The target is a DUF433 domain-containing protein from Poribacteria bacterium: MKKSMNKVNKMPKRTYKRVNLGKYIVADPYICHGKPTFKGTRKMVHCLIEAFESGFSIDELVDEAELPRAAIVEAIELAAKAVKKYYSVPYPKPKPIEEVIKEEAASSGGVTAGDKG

The starting binder is a 124-residue nanobody: QVQLQESGGGLVQAGGSLRLSCAASGRLPFTQAMGWFRQAPGKEREFVATVDWKGGSVVYADFVKGRFTLSRDNAKNMVYLQMNSLKPEDTAVYYCGAGQDDELNVDEDDYDYWGQGTQVTVSS

Predicted structure:
């Protein structure tokens, strides 16, 4: 039984957590400064995405990175999600349909309906 | 395999200038950053400057103090280090390295490919 390590006064808690991003991809704070990498490697996902821009085909990347094709597909999926999440801008939310209907009734219908005659 | 070849080293008087070149041959998917390191006799290899292929962001070691300029030519896979106002302390073998860009590429362990080095000697 190890003594003393369990009785030392603790510094304020400060933890860096590994984040699982999929079957093949992880963001580990102790690997590549927390950039997403393919599990078991130091190959960063953004570097693989940039390789497509440089003209590599998916088959070339399977060979050069020694990664399953499914891992490369997962990287593309992750990139697409990140684009949507981080680069969308604020937008005016559509009004609830009930509110739209109320506003149209108020503007077009008067409370003083005339009798006809 | 990527091969890196440095050139442009030589002997120069203090206050002089040299332009180092690094040619990369071949294509690899994980070489988005290229940089220069140097090693003086009896010392550890130390960071000089790095640049990424896409953003053109350049990071210099503090000792550079505006004396060196790193530039690149993506069409030729070339990186250049223009060294001005050279001091005897700049005497070293200068190495070109290539690796992945994680925006903190100042450690030699961030580079997977290295050239053979080119000697720069600055006499007083």
């Amino acid at each position: 039984m190890k003594k003393s390590m369990n009785k030392v006064n603790k510094m304020p808690k400060r933890t860096y957590k590994r984040v699982n991003l999929g079957k093949y991809i992880v963001a580990d704070p102790y690997i590549c400064h927390g950039k997403p990498t393919f599990k078991g490697t130091r190959k960063m996902v953004h570097c693989l995405i940039e390789a497509f821009e440089s003209g590599f085909s998916i088959d070339e990347l399977v060979d050069e990175a020694e990664l399953p094709r499914a891992a490369i597909v997962e990287a593309i999926e992750l990139a697409a999600k990140a684009v949507k999440k981080y680069y969308s801008v604020p937008y005016p939310k559509p009004k609830p349909i009930e509110e739209v209907i109320k506003e149209e009734a108020a503007s077009s219908g008067g409370v003083t309906a005339g009798d006809k005659g | 395999q990527v091969q890196l070849q440095e050139s442009g080293g030589g002997l120069v008087q203090a206050g002089g200038s040299l332009r180092l070149s690094c040619a990369a041959s071949g294509r690899l998917p994980f070489t988005q950053a290229m940089g220069w390191f140097r090693q003086a006799p009896g010392k550890e290899r130390e960071f000089v400057a790095t640049v990424d292929w896409k953003g053109g962001s350049v990071v210099y070691a503090d000792f550079v103090k505006g004396r060196f300029t790193l530039s690149r030519d993506n069409a030729k896979n070339m990186v250049y280090l223009q060294m001005n106002s050279l001091k005897p302390e700049d005497t070293a073998v200068y190495y070109c390295g290539a690796g992945q860009d994680d925006e903190l590429n100042v450690d030699e362990d961030d580079y997977d490919y290295w050239g053979q080095g080119t000697q720069v000697t600055v006499s007083s």

Residues are numbered sequentially along each chain, without an antibody numbering scheme. All structures and outcomes here are computed, not measured.

On one side of the site, the target offers nonpolar Cys47, Leu48, Phe56 and Ala65, bordered by acidic Glu50, Asp63, Glu64 and Glu66. The nanobody's CDR1 loop lies here, with CDR2 alongside. CDR3 faces the other side, around target His33 and basic Lys35 and Arg42. Mutations always refer to the binder, and the starting design is the first lead.

Up, down or flat: how does a candidate with R27V, F30Q and D102I affect binding?

Prediction: Sharply down. In the lead, binder Arg27 rests against target Phe56, Phe30 nestles among target Lys43, Cys47, Leu48 and Ala65, and Asp102 hydrogen-bonds to target His33. The candidate cannot be placed reliably. Putting polar glutamine into a largely nonpolar patch may be costly, but any of the mutations could contribute.

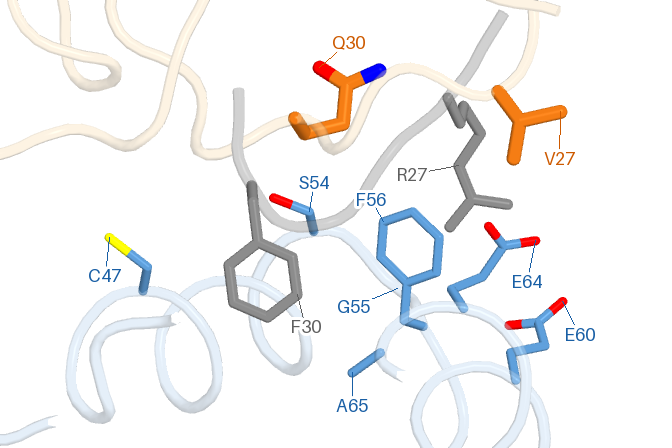
F30Q and R27V laid onto the earlier pose near target Cys47, Phe56 and Ala65, with old side chains gray, new ones orange and target residues blue. In every panel, a dashed line is a polar contact in that particular model; the description keeps to bonds found in a majority of the models.

What's the verdict on P29I?

Prediction: Favourable, with improved binding. In CDR1, Pro29 touches target Phe56 and Glu64; isoleucine keeps both and reaches Ala65. Binder Arg27 also leaves target Phe56 for Glu64 and a salt bridge with Glu66. The branched side chain probably fills the surface better, and removing proline may let the loop settle differently. P29I joins the current lead.

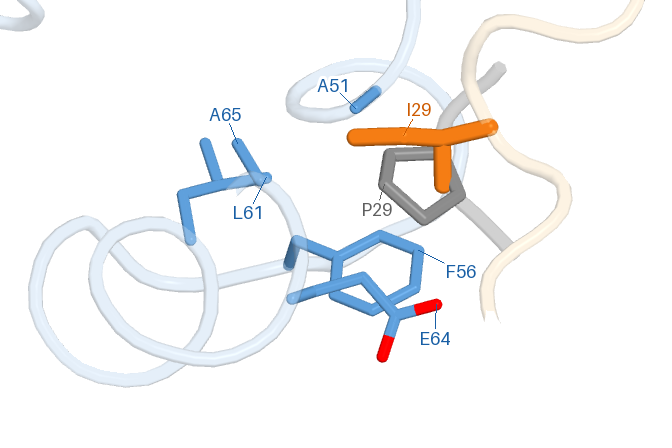
P29I beside target Phe56, Glu64 and Ala65.

Does a candidate with G26R, R27I and D102T retain, exceed or fall short of the current lead's binding?

Prediction: It falls far short. Binder Arg26 makes a new salt bridge to target Glu64, but Ile27 gives up the one to Glu66 and leans on Phe56. Binder Thr102 only grazes target His33, losing aspartate's bonds to Lys35 and His46. The new charge pair apparently cannot offset these losses.

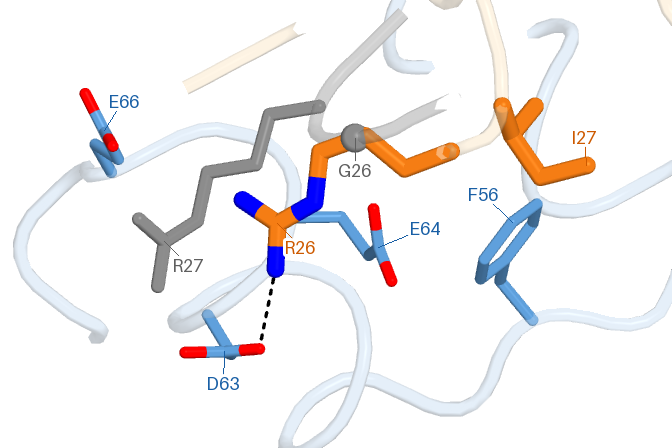
G26R and R27I near target Asp63, Glu64 and Glu66, with the old binder laid onto the new pose.

Do F30Q, K54H and D110W send binding up, down or nowhere?

Prediction: Steeply down. Besides the Phe30 ring, the binder loses two salt bridges, from Lys54 in CDR2 to target Glu50 and from Asp110 in CDR3 to target Arg42. No dependable pose emerges, so the blame cannot be divided.

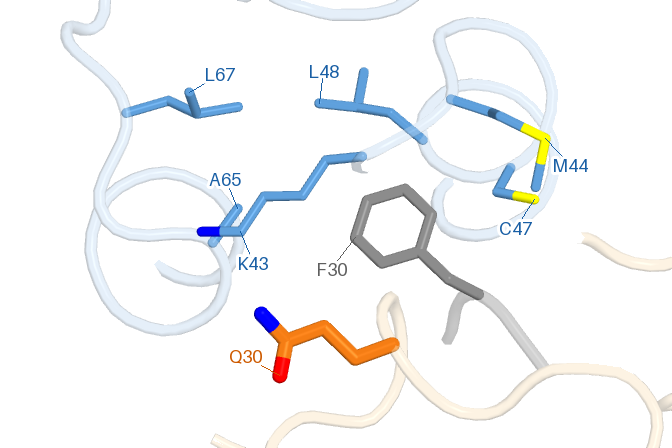
F30Q among target Lys43, Cys47, Leu48 and Ala65.

How should we judge R27N, D101S and D102N?

Prediction: Very unfavourable, with much weaker binding. All three replace charged residues with neutral ones, removing salt bridges to target Glu66 and Lys35. Binder Asn27 and Ser101 hydrogen-bond to target Glu64 and His46 respectively, but the pose shifts and binder Lys54 parts from target Glu50. Polarity alone seems a poor substitute for charge across this set.

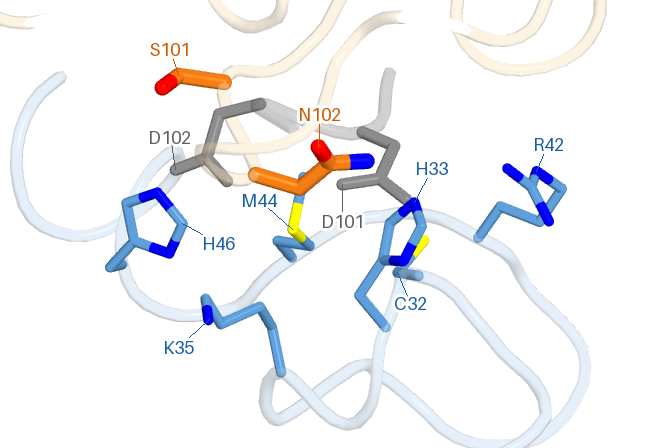
D101S and D102N near target His33, Lys35 and His46.

Against the current lead, where does binding stand with E103Q, N105E and D110Q?

Prediction: It exceeds the lead's. Within CDR3, Gln103 stays against target His33, while Glu105 hydrogen-bonds to that ring, which asparagine only brushed. Binder Gln110 replaces a salt bridge to target Arg42 with a hydrogen bond. Glutamate's longer reach may help, though its effect is not isolated. All three mutations carry forward.

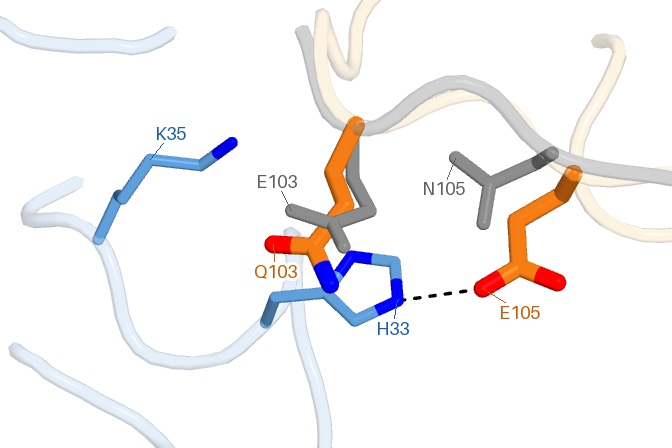
E103Q and N105E beside target His33 and Lys35.

Up, down or flat for I29E, E108R and D112G?

Prediction: Far down, with no trustworthy pose. Binder Ile29 now touches target Ala51, Phe56, Glu64 and Ala65, a setting likely to disfavour a negative charge. Glycine also removes the salt bridge from binder Asp112 to target Arg42. Binder Glu108 has no lasting contact to lose.

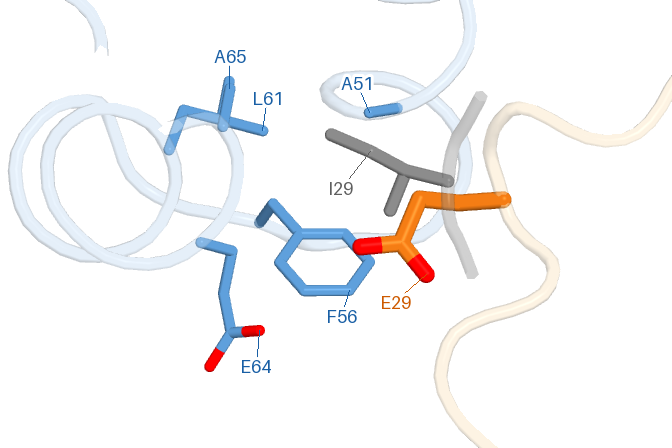
I29E near target Ala51, Phe56 and Glu64.

What's the verdict on F30L, E105D and D112N?

Prediction: Strongly unfavourable, and the binding pose is uncertain. In the binder, leucine removes the ring at 30, aspartate shortens the reach toward target His33, and asparagine removes the charge facing target Arg42. Modest changes may add up when each falls on a contact.

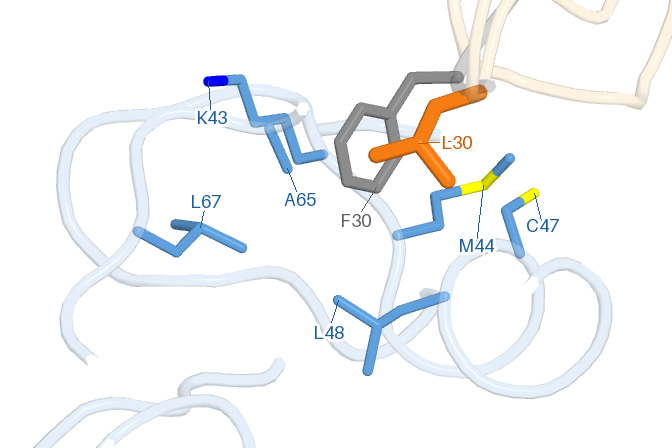
F30L among target Cys47, Leu48 and Ala65.

Does binding with F30E, Q103Y and E108W match, beat or trail the current lead's?

Prediction: It trails badly. Glutamate brings a charge to the binder position facing target Cys47 and Leu48, while bulky tyrosine replaces the glutamine beside target His33. Burying that charge is a plausible penalty, but without a reliable pose this remains an inference.

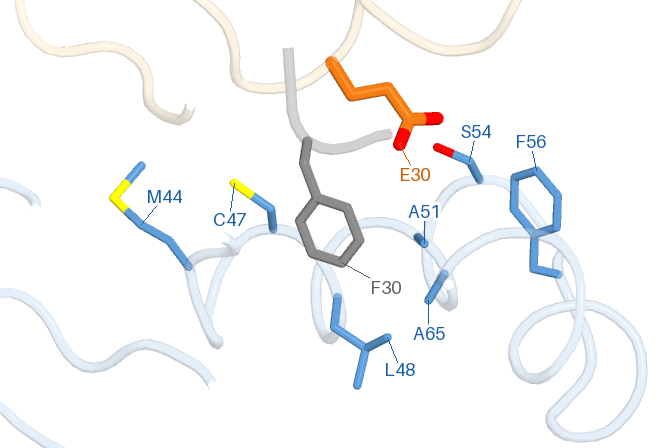
F30E laid onto the earlier pose near target Cys47, Leu48 and Ala65.

Which way does F30W move binding: up, down or neither?

Prediction: Down. Tryptophan keeps phenylalanine's contacts and adds target Phe38 and Leu67, so contacts alone do not explain the decline. The larger ring may fit awkwardly: touching more of the target need not mean fitting it better.

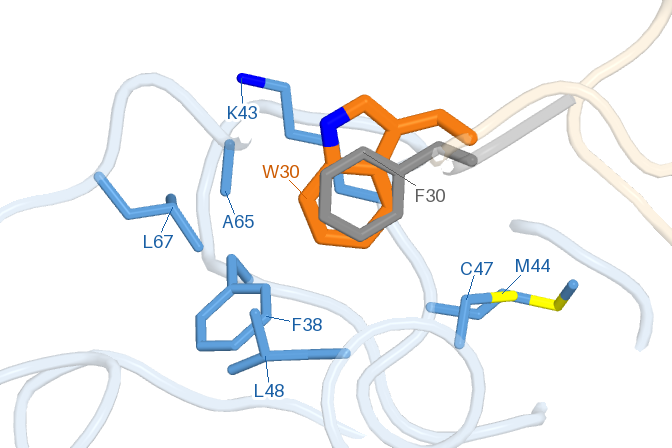
F30W among target Phe38, Cys47, Leu48 and Leu67.

How do T31V, W53L and Q100K fare?

Prediction: Favourably, as binding improves. Binder positions 31 and 53 make no steady target contact before or after, and Lys100 lies against target Arg42 as glutamine did. Binder Gln110 gains a backbone hydrogen bond to Arg42. Subtle loop adjustment is possible, but the contacts do not single out a cause. All three enter the current lead.

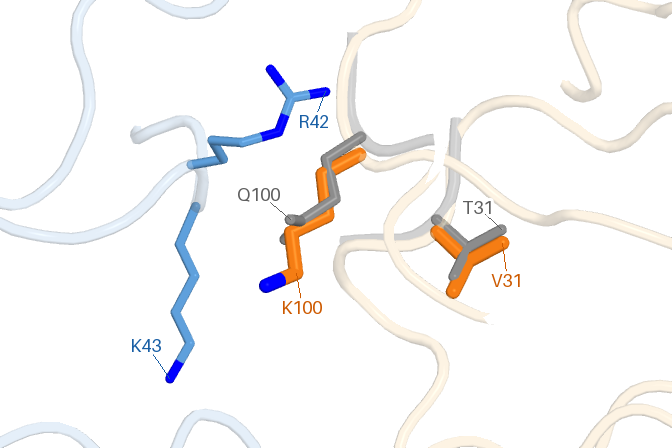
Q100K and T31V, shown with target Arg42 and Lys43.

Do G26N, R27K and D102E retain, exceed or fall short of the current lead's binding?

Prediction: They fall well short, yielding no credible pose. In the lead, binder Arg27 bridges to target Asp63 and Glu66, and Asp102 to target Lys35. Both charges survive the swaps, so side-chain geometry may matter. Replacing flexible Gly26, which skims target Glu64, could also strain CDR1.

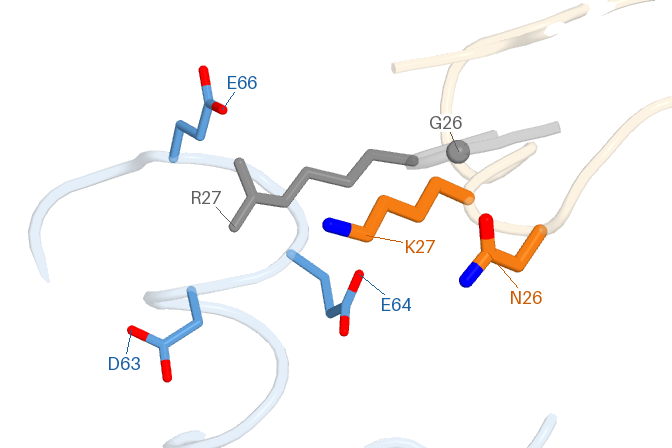
G26N and R27K near target Asp63, Glu64 and Glu66.

Is binding up, down or flat with L28I, F30Y and D101L?

Prediction: Heavily down, and the complex cannot be modelled with confidence. Binder Leu28 has little target contact to lose, but Tyr30 adds a hydroxyl to a largely nonpolar patch. Leucine at 101 cannot reproduce aspartate's hydrogen bond to target His33 or salt bridge to Lys35. Either change could hurt.

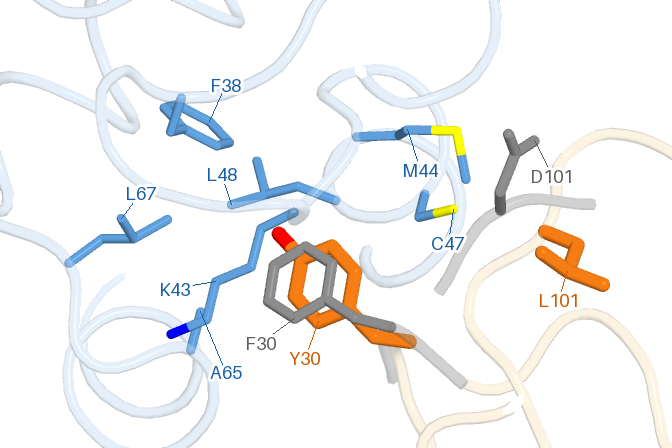
F30Y and D101L, shown with target Cys47, Leu48 and Ala65.

What's the verdict on I29L?

Prediction: Neutral, with binding about unchanged. Leucine keeps target Glu64 and Ala65 but loses Ala51 and Phe56, while binder Asp102 gains a hydrogen bond to target His46. The position seems to tolerate either branched nonpolar shape. The current lead keeps isoleucine.

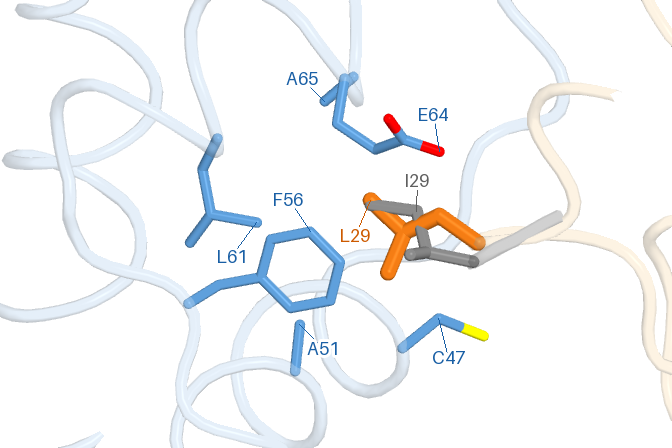
I29L near target Ala51, Phe56, Glu64 and Ala65.

Does D101E hold, raise or lower binding relative to the current lead?

Prediction: It lowers it greatly. Glutamate keeps the contacts with target Cys32, His33 and Lys35 and adds a salt bridge to Arg42, while binder Gln110 loses its backbone hydrogen bond to Arg42. These changes hardly explain so large a drop, though the extra methylene may unsettle CDR3.

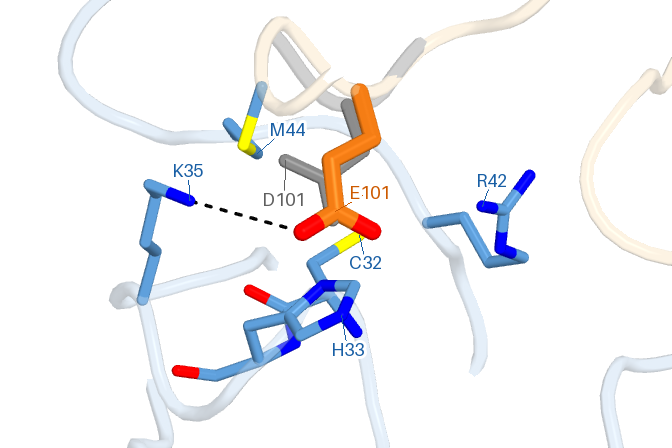
D101E near target His33, Lys35 and Arg42.

Up, down or flat with K100R, D102N and D112S?

Prediction: Down by a wide margin. Binder Arg100 reaches target Lys43 as well as Arg42, but Asn102 reduces the salt bridge with target Lys35 to a hydrogen bond, and Ser112 lets go of Arg42. Removing two acids from a loop facing basic residues probably weakens the attraction.

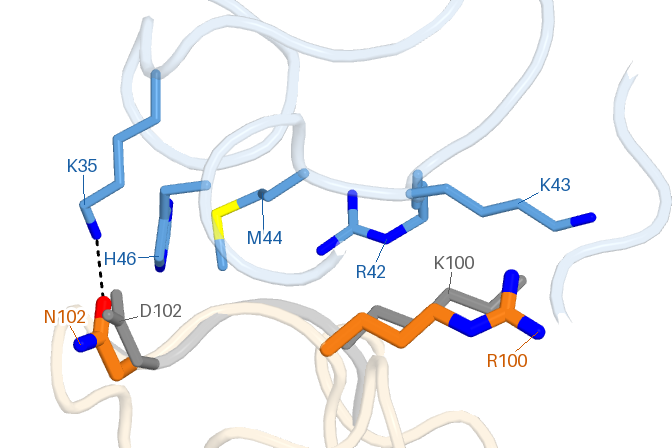
K100R and D102N near target Lys35, Arg42 and Lys43.

What's the verdict on Q32H, K100F and D112G?

Prediction: Highly unfavourable, with far weaker binding. Binder His32 keeps target Cys47 but loses Met44, and Phe100 adds contact with target Lys43. Glycine at 112 forfeits the salt bridge to target Arg42, and binder Gln110 loses its backbone bond there. Weakening the hold on Arg42 is a plausible, though not isolated, cause.

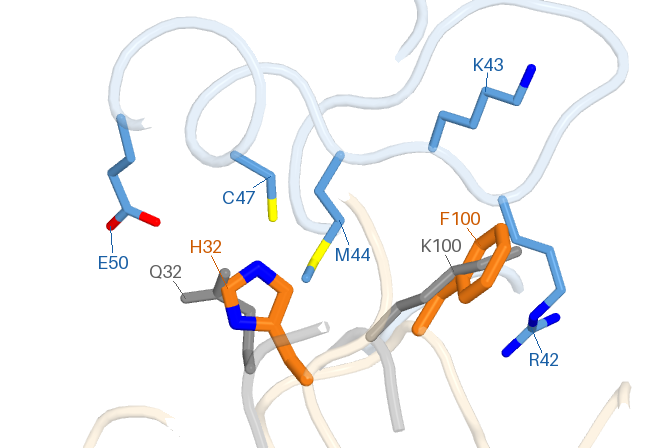
Q32H and K100F near target Arg42, Met44 and Cys47.

The best design overall carries P29I, T31V, W53L, Q100K, E103Q, N105E and D110Q. It has a confidently modelled interface and is predicted to bind far better than the start.

Its sequence is: QVQLQESGGGLVQAGGSLRLSCAASGRLIFVQAMGWFRQAPGKEREFVATVDLKGGSVVYADFVKGRFTLSRDNAKNMVYLQMNSLKPEDTAVYYCGAGKDDQLEVDEDQYDYWGQGTQVTVSS

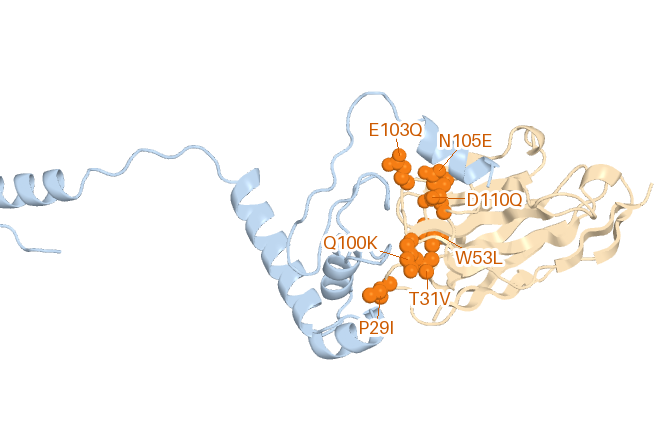
The final complex, with the target pale blue, the binder pale orange and side chains that differ from the start as orange spheres.

For this target, the predictions favor a nonpolar CDR1 core flanked by matched charges. Binder position 29 suits isoleucine or leucine near target Ala65, and position 30 suits phenylalanine against target Cys47 and Ala65, with binder Gln32 beside target Met44. Around that core, they favor keeping binder Arg27 for target Asp63 and Glu66, and binder Lys54 for target Glu50.

In CDR3, they favor short acids at 101 and 102 for target Lys35, Gln103 and Glu105 against target His33, and Lys100, Gln110 and Asp112 around target Arg42. Most of these preferences rest on grouped mutations; the evidence at 29, 30 and 101 is the most direct.

The predictions argue against tryptophan at 30 and glutamate at 101, despite the contacts they add. More tentatively, they discourage polar or charged side chains at 29 and 30, and removing the charges at 27, 101, 102 or 112.